# A minibinder for a Sphingobium RovC-like protein

The target is the T6SS transcription factor RovC-like DNA binding domain-containing protein from an unclassified Sphingobium.

Target sequence: MIIDPGPDFPVPHALPGLQQLQQAEDGTHAVLFAGGRTIRLWLRGPQREPRTAFHLLDDPLFDERLRATSHARLWLRGTGGSATPQSDLSPFQAARFDLMLRLLDAHVDGATLRELAYLAYPAMPDLSATLWKASSERRGTHRLLTQALRLRDGDYRDLLRAG

Starting binder: MIPLKEFMKKSISEQMEILIPLSKEALRIMEENGDKDEELRNFLISKLNLFQNSKASDFPNVEATKLSFRKVYVIIRFLKHKYAQ

Predicted structure:
Amino acid sequence: MIIDPGPDFPVPHALPGLQQLQQAEDGTHAVLFAGGRTIRLWLRGPQREPRTAFHLLDDPLFDERLRATSHARLWLRGTGGSATPQSDLSPFQAARFDLMLRLLDAHVDGATLRELAYLAYPAMPDLSATLWKASSERRGTHRLLTQALRLRDGDYRDLLRAG
Amino acid sequence: MIPLKEFMKKSISEQMEILIPLSKEALRIMEENGDKDEELRNFLISKLNLFQNSKASDFPNVEATKLSFRKVYVIIRFLKHKYAQ
């Protein structure tokens, strides 16, 4: 991606997602990791233009480059794609992940499913063994723990693609 | 490790200070366990570089930034649980 930096374009070392930075006689070459993608930048010239310009190669990947340029522009302006609804955790999802992480912490420490149920359902009464085995709280806790274990085992990686 | 709710109450500066050592630890854990997920590794390297080379003033959209950092924190927490056995 070829960029002619304007006056408000970030200094190279402050680029969000910066992995590599190399000064050359023709400008600055940077490698960013932005929203799960590697982006190579060429920041042309030592001299800044009146406005930032993005140059798009008209090659077979033009439409992909256009989308990547839009994403990079939002990323560089500090909106980071985090305002994108599909890429971020909703308040409901965040509360659910917080609970699942608390269940995993207790599970590693040897908590029984019944002990975990008090984390998921704090108002659950002290049930007999028979009532516990038939309870909705037991089934709900088992489902939450199963989901937490799937996230632990690899499904948390899906969060990379959402952003 | 602090609860996610407590992490979300932190300032951007405090969140970056927390995430730097966690990101380094996550990368070390991946290497020690032979985790070959290059997408995850590149994500963590990128975030670590961002945290080490930025100030809070580099992020004018505070709410959007905290939501992005929350996602990094959640990913690291699950990664640590994966290899904590």
């Amino acid at each position: 991606m070829i960029i002619d930096p304007g006056p408000d374009f970030p200094v190279p070392h402050a680029l969000p997602g910066l992995q590599q930075l190399q000064q050359a006689e023709d400008g600055t070459h940077a490698v960013l990791f932005a929203g799960g993608r590697t982006i190579r930048l060429w920041l042309r010239g030592p001299q800044r233009e009146p406005r930032t310009a993005f140059h798009l190669l008209d090659d077979p990947l033009f439409d992909e480059r256009l989308r990547a340029t839009s994403h990079a522009r939002l990323w560089l302006r500090g909106t980071g794609g985090s305002a994108t609804p599909q890429s971020d955790l909703s308040p409901f999802q965040a509360a659910r992940f917080d609970l699942m992480l608390r269940l995993l912490d207790a599970h590693v420490d040897g908590a029984t499913l019944r002990e975990l149920a008090y984390l998921a359902y704090p108002a659950m009464p002290d049930l007999s063994a028979t009532l516990w085995k038939a309870s909705s709280e037991r089934r709900g806790t088992h489902r939450l723990l199963t989901q937490a274990l799937r996230l632990r085992d690899g499904d948390y990686r899906d969060l990379l693609r959402a952003g | 490790m602090i609860p996610l709710k407590e992490f979300m109450k932190k300032s951007i500066s405090e969140q970056m200070e927390i995430l730097i050592p966690l990101s380094k630890e996550a990368l070390r854990i991946m290497e020690e366990n032979g985790d070959k997920d290059e997408e995850l590794r590149n994500f963590l390297i990128s975030k670590l570089n961002l945290f080490q080379n930025s100030k809070a003033s580099d992020f004018p959209n505070v709410e959007a930034t905290k939501l992005s950092f929350r996602k990094v924190y959640v990913i690291i927490r699950f990664l640590k649980h994966k290899y904590a056995q």

All structures and outcomes here are computed by a predictive model, not measured, and real binding may differ.

## Across the binder's helices

Does F78Q improve or spoil binding relative to the template, the best design so far? Phe78, in binder helix 4, rests against the target's Phe97, Leu101, Leu104, Leu151 and Tyr156.

Prediction: It spoils it badly, leaving no reliable binding arrangement. A polar amide probably suits this oily pocket poorly.

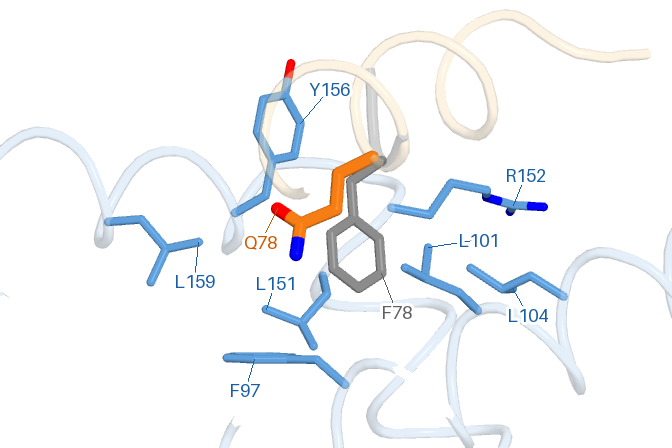
F78Q overlaid on the template's pose near the target's Phe97, Leu101 and Tyr156, with the old side chain gray, the new one orange and target residues blue. In every panel, a dashed line is a polar contact in that particular model; the description keeps to bonds found in a majority of the models.

Is N42L harmful or helpful? Asn42, in binder helix 3, has no consistent contact with the target.

Prediction: Roughly neutral. Leucine finds no partner either, although the binder shifts and its Gln85 meets the target's Arg152.

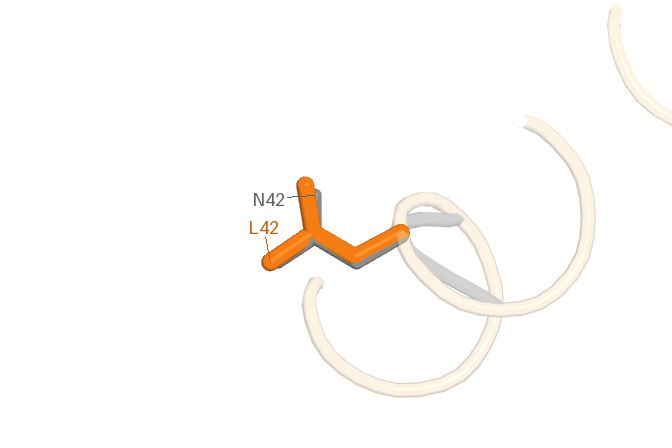
N42L with the old binder overlaid on the new pose, and no target residue near enough to draw.

Is K5P an improvement on the template? Lys5, in binder helix 1, only grazes the target's Asp98.

Prediction: No, the two are about equal. Proline settles against Asp98, and the binder's Leu67 reaches the target's Asp88, but these additions seem to matter little.

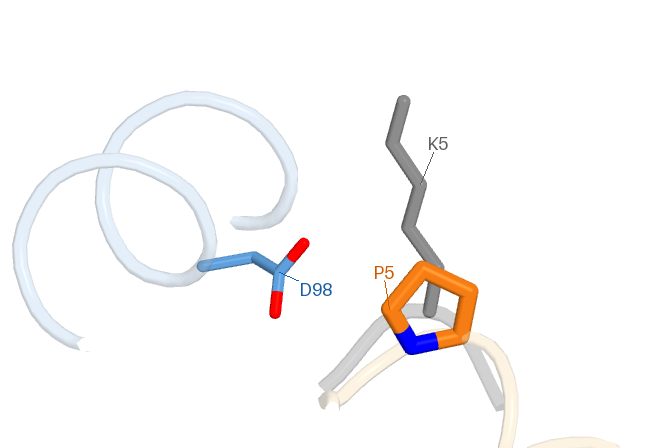
K5P beside the target's Asp98.

Does L40A weaken or strengthen the association? Leu40, in binder helix 3, lies against the target's Tyr156 and Leu160.

Prediction: It strengthens it, and this variant becomes the template. Alanine only brushes Leu160, so the contacts do not explain the gain. A smaller side chain may let the binder settle more comfortably.

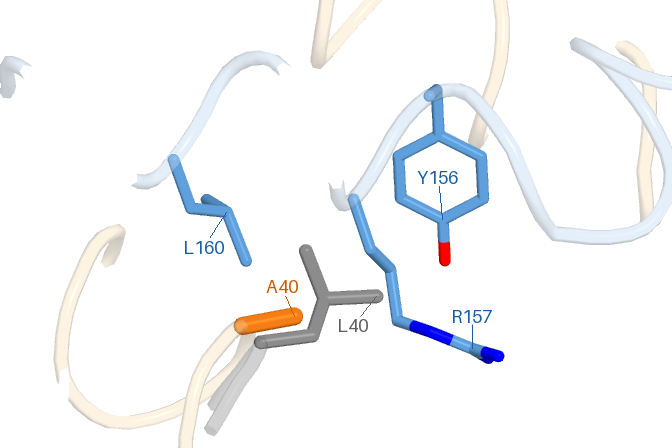
L40A near the target's Tyr156, Arg157 and Leu160.

## Helix 4 and position 42

Would F78Y raise affinity? In the new template, the binder's Phe78 occupies the same pocket and also touches the target's Arg152.

Prediction: No, affinity falls. Tyrosine keeps most pocket contacts and hydrogen-bonds to the backbone of the target's Phe97. However, the binder shifts, losing hydrogen bonds at Leu4 and Lys71 and packing at Val74. Accommodating the hydroxyl apparently costs more than its bond returns.

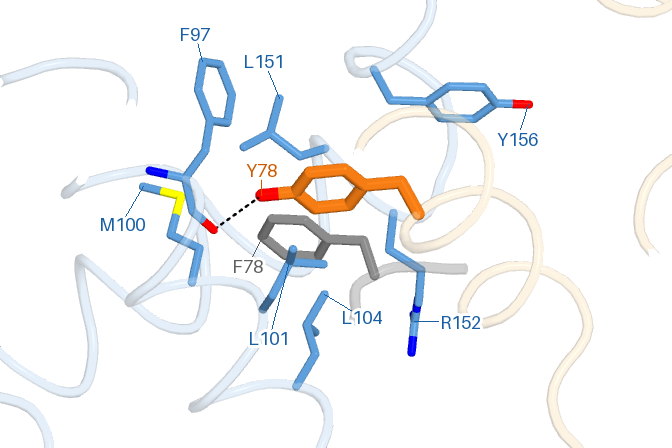
F78Y among the target's Phe97, Leu101, Leu104 and Tyr156.

Does N42F improve or spoil binding? The binder's Asn42 still lacks a regular partner on the target.

Prediction: It seems to do neither. The pose moves, but even a large aromatic ring makes no lasting contact here.

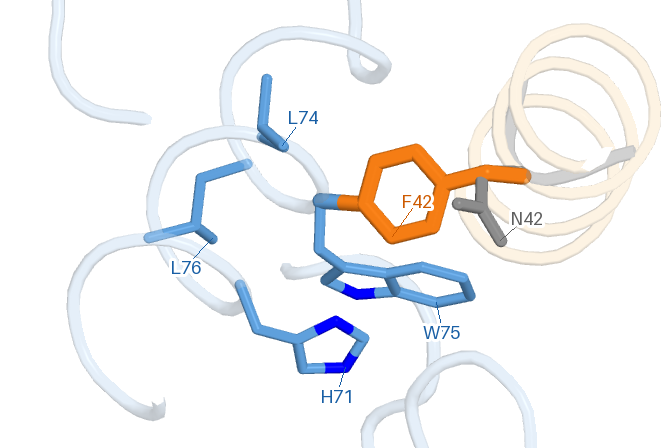
N42F with the old binder overlaid on the new pose, near the target's His71, Leu74, Trp75 and Leu76.

Is I75M harmful or helpful? Ile75, in binder helix 4, nestles against the target's Tyr156, Leu159 and Leu160.

Prediction: Harmful. Methionine keeps Tyr156 and Leu160 but loses Leu159 as the binder moves. Both side chains are hydrophobic, so isoleucine's compact, branched shape is probably the better fit.

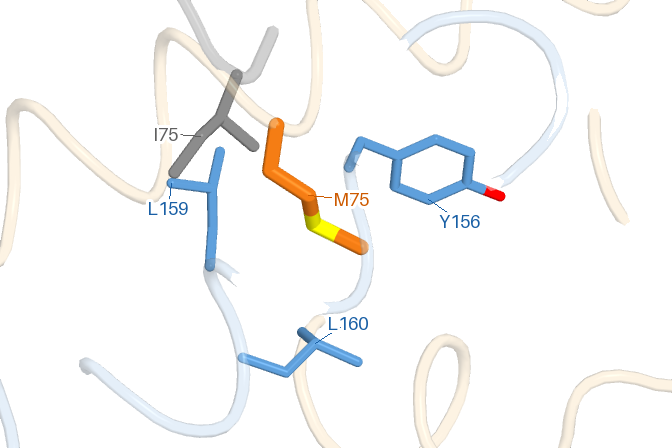
I75M against the target's Tyr156, Leu159 and Leu160.

Does H81R improve on the template? His81, in binder helix 4, touches the target's Leu104, Asp105 and Arg152, and hydrogen-bonds to Asp105.

Prediction: No, it is a step backward. Arginine forms a salt bridge with Asp105 and touches Leu101 and Arg152, but loses Leu104. The binder's Arg77 meanwhile switches from the target's Asp105 to Asp98. The new bridge thus seems to displace an existing one while sacrificing histidine's fit.

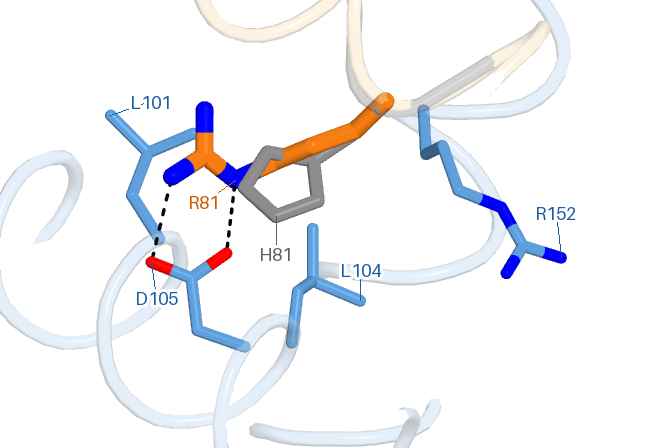
H81R with the old binder overlaid on the new pose, beside the target's Leu101, Leu104, Asp105 and Arg152.

Does N42D weaken or strengthen the association? This edit puts a negative charge in place of the binder's unengaged Asn42.

Prediction: It does neither. Like leucine and phenylalanine, aspartate gains no stable contact, which suggests that this position contributes little.

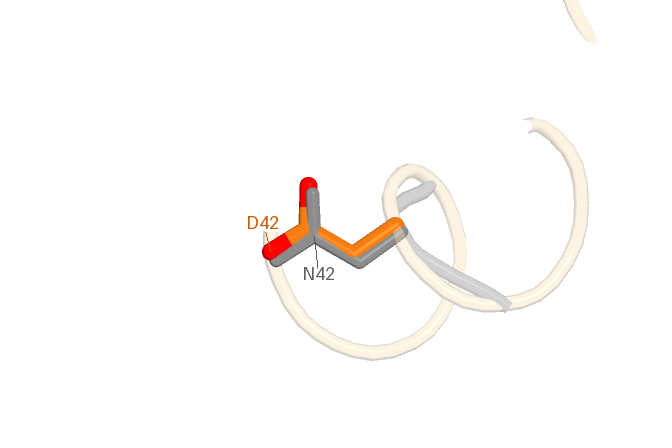
N42D with the old binder overlaid on the new pose, and no target residue within drawing range.

## Around the target's Tyr156

Would K82V raise affinity? Lys82, near the end of binder helix 4, leans on the target's Arg152 and Tyr156, close to the similarly charged Arg157.

Prediction: No, affinity drops. Valine keeps both packing partners, but the binder shifts and its Ile75 loses Tyr156. Removing the charge repulsion is apparently not enough, and a short, branched side chain may sit poorly in this helical position.

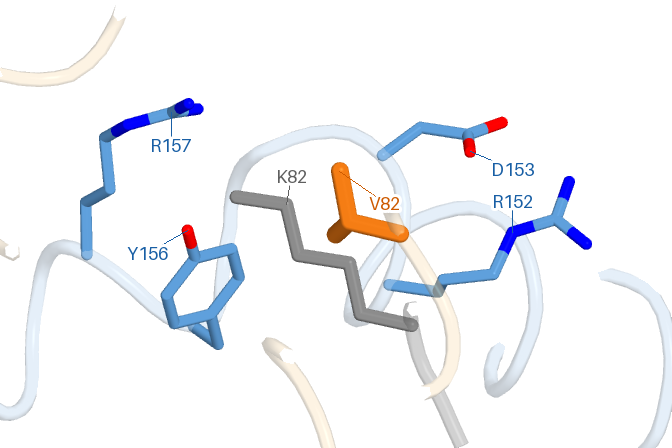
K82V near the target's Arg152, Asp153, Tyr156 and Arg157.

Does F78D improve or spoil binding? The binder's Phe78 sits among the target's Phe97, Leu101, Leu104, Leu151, Arg152 and Tyr156.

Prediction: It spoils it severely, and no dependable pose emerges. Aspartate would lose the ring's bulk and bury a charge among mostly nonpolar groups, a likely double penalty.

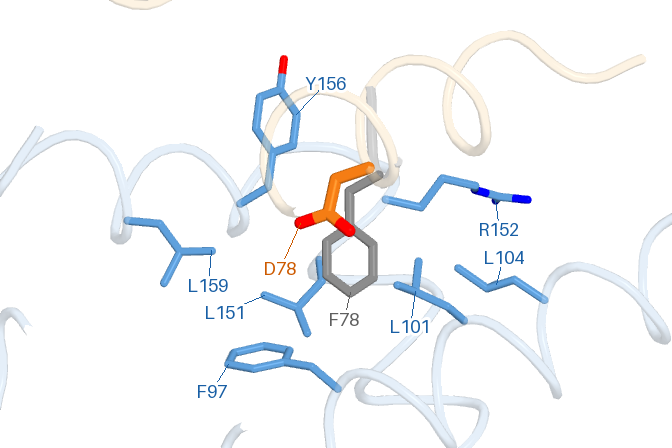
F78D overlaid on the template's pose, among the target's Phe97, Leu101, Leu104 and Tyr156.

Is K82E harmful or helpful? The binder's Lys82 touches the target's Arg152 and Tyr156, with its positive charge near Arg157.

Prediction: Very helpful, and this variant becomes the template. Glutamate keeps both contacts, hydrogen-bonds to Tyr156 and forms a salt bridge with Arg157. As the pose adjusts, the binder's Asp35 also pairs with Arg157 and its Gln85 hydrogen-bonds to Arg152, while its Arg70 leaves the target's Leu89. Given the valine result, the gain probably comes from making new polar bonds, beyond merely ending a repulsion.

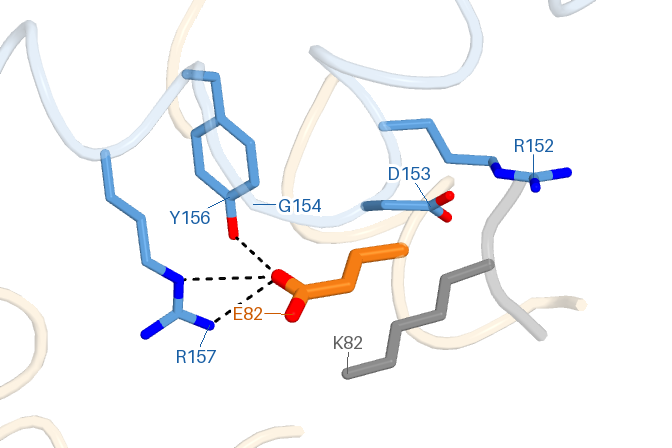
K82E beside the target's Arg152, Tyr156 and Arg157.

Is F78M an improvement on the template? The binder's Phe78 now contacts the target's Phe97, Met100, Leu101, Leu104, Leu151 and Tyr156.

Prediction: No, they are roughly level. Methionine retains all these partners except Met100. The binder's Arg70 regains the target's Leu89, while its Ile75 loses Tyr156. The pocket appears to need nonpolar bulk more than an aromatic ring.

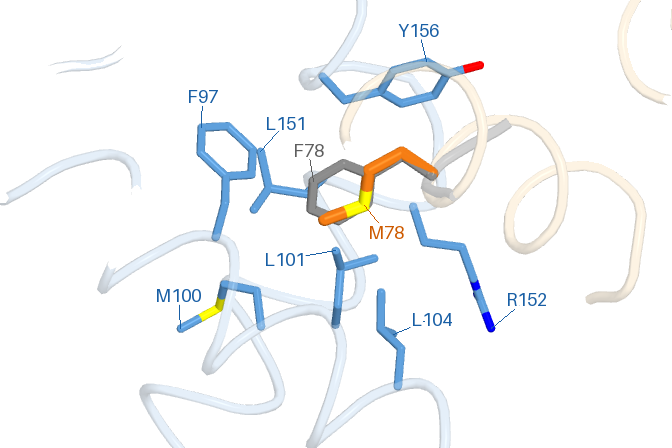
F78M among the target's Phe97, Met100, Leu101, Leu104 and Tyr156.

## Helix 3 and the loop before it

Does F43N weaken or strengthen the association? Phe43, in binder helix 3, rests on the target's Leu160.

Prediction: Neither, to any clear degree. Asparagine still reaches Leu160. The binder's Leu4 and Met8 gain contacts around the target's Ala94, while its Glu39 and Arg70 lose some packing. These changes may offset each other.

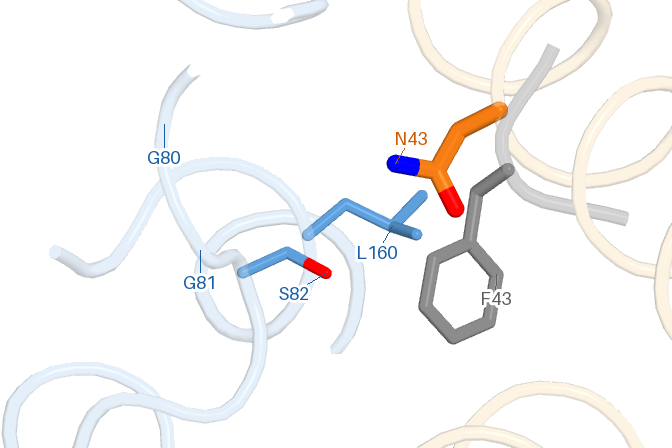
F43N near the target's Gly80, Gly81, Ser82 and Leu160.

Would D37G raise affinity? Asp37, in a binder loop, lies against the target's Arg157 and forms a salt bridge with it.

Prediction: No, affinity stays flat. Glycine makes no regular contact, and the binder's Asp35 also loses its bridge to Arg157. These loop bridges may be dispensable because the binder's Glu82 already pairs with that arginine.

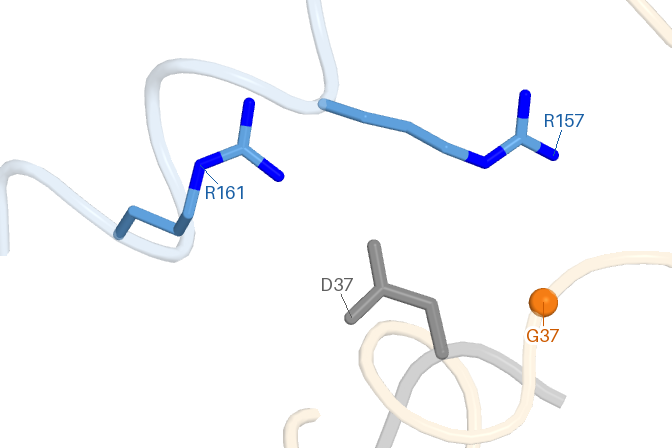
D37G near the target's Arg157 and Arg161.

Does L50E improve or spoil binding? Leu50, in binder helix 3, only skims the target's Pro7, Phe9, Val11 and Arg48.

Prediction: It seems to do neither. Glutamate finds no lasting partner, and the lost contacts were probably too slight to matter.

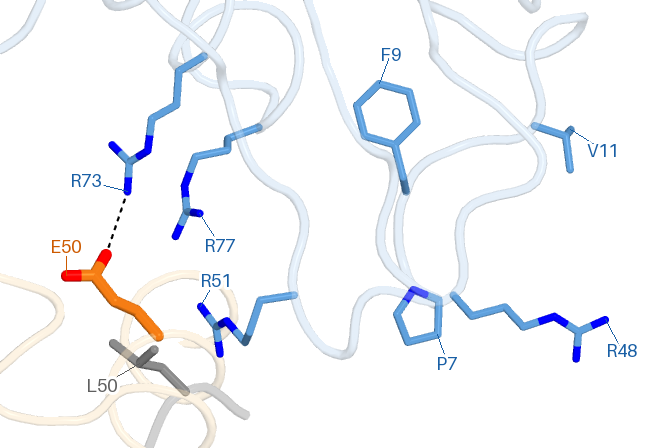
L50E near the target's Pro7, Phe9, Val11 and Arg48.

## Helix 4 along the target's Ala94 to Leu104

Is F78S harmful or helpful? The binder's Phe78 is surrounded by the target's Phe97, Met100, Leu101, Leu104, Leu151 and Tyr156.

Prediction: Harmful. Serine touches only Tyr156, presumably leaving the pocket largely empty. The complex holds together, unlike with glutamine or aspartate, but those were tried on earlier templates, so the comparison is loose.

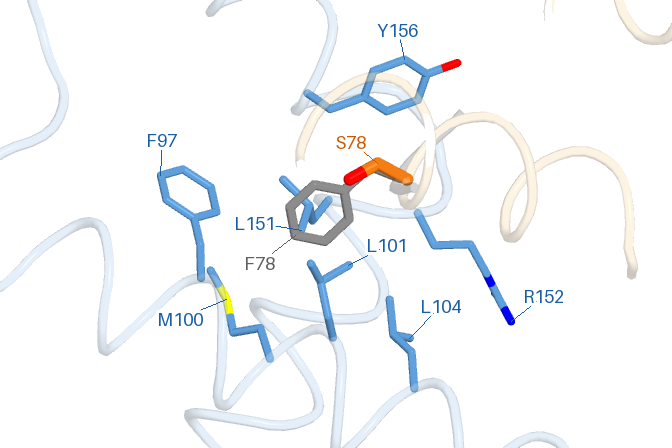
F78S among the target's Phe97, Leu101, Leu104, Leu151 and Tyr156.

Does R70F improve on the template? Arg70, in binder helix 4, touches the target's Ala94 and hydrogen-bonds to the backbone of its Leu89.

Prediction: Yes, and this variant becomes the template. Phenylalanine gives up the hydrogen bond and lies against Ala94 and Asp98. The binder shifts, bringing its Met1 to the target's Arg102 and its Leu4 to Ala94 and Ala95, while its Glu82 loses contact with Arg152. Broader packing on this helix probably outweighs the lost bond.

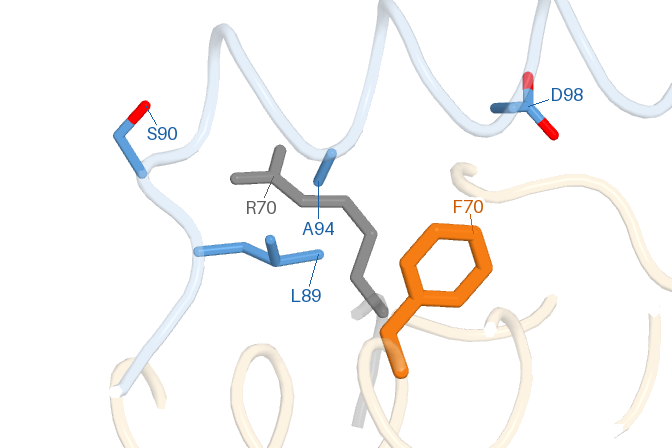
R70F near the target's Leu89, Ser90, Ala94 and Asp98.

## What the target wants from a binder

The best design carries L40A, R70F and K82E, and is predicted to bind far better than the starting binder.

Final binder: MIPLKEFMKKSISEQMEILIPLSKEALRIMEENGDKDEEARNFLISKLNLFQNSKASDFPNVEATKLSFFKVYVIIRFLKHEYAQ

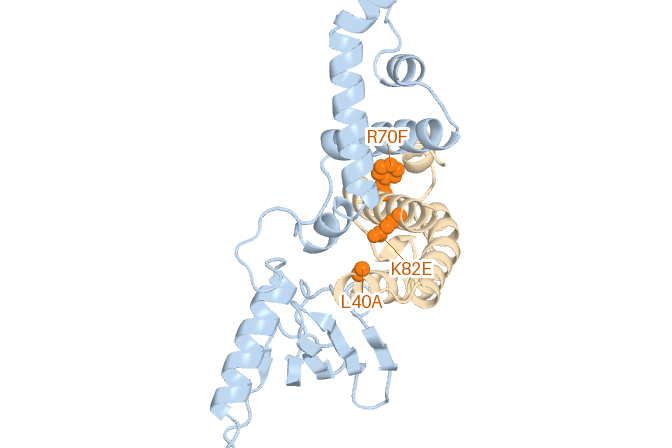
The whole final complex, with the target pale blue, the binder pale orange and the side chains that differ from the start shown as orange spheres.

The predictions favor an interface built on binder helix 4. Position 78 needs a large nonpolar side chain, phenylalanine or methionine, for the pocket around the target's Leu101, Leu104, Leu151 and Tyr156. Isoleucine is preferred to methionine at 75, against the target's Tyr156, Leu159 and Leu160, and phenylalanine to arginine at 70, against its Ala94 and Asp98.

Around this core, the predictions favor glutamate at binder position 82, facing the target's Tyr156 and Arg157. They also favor histidine at 81, which shares the target's Asp105 with the binder's Arg77. Alanine does better than leucine at 40. Binder positions 5, 37, 42, 43 and 50 tolerate the edits tried, without a predicted gain.

The choices to avoid, according to the predictions, are polar or charged groups at binder position 78, even tyrosine's hydroxyl, along with arginine at 81 and lysine or valine at 82.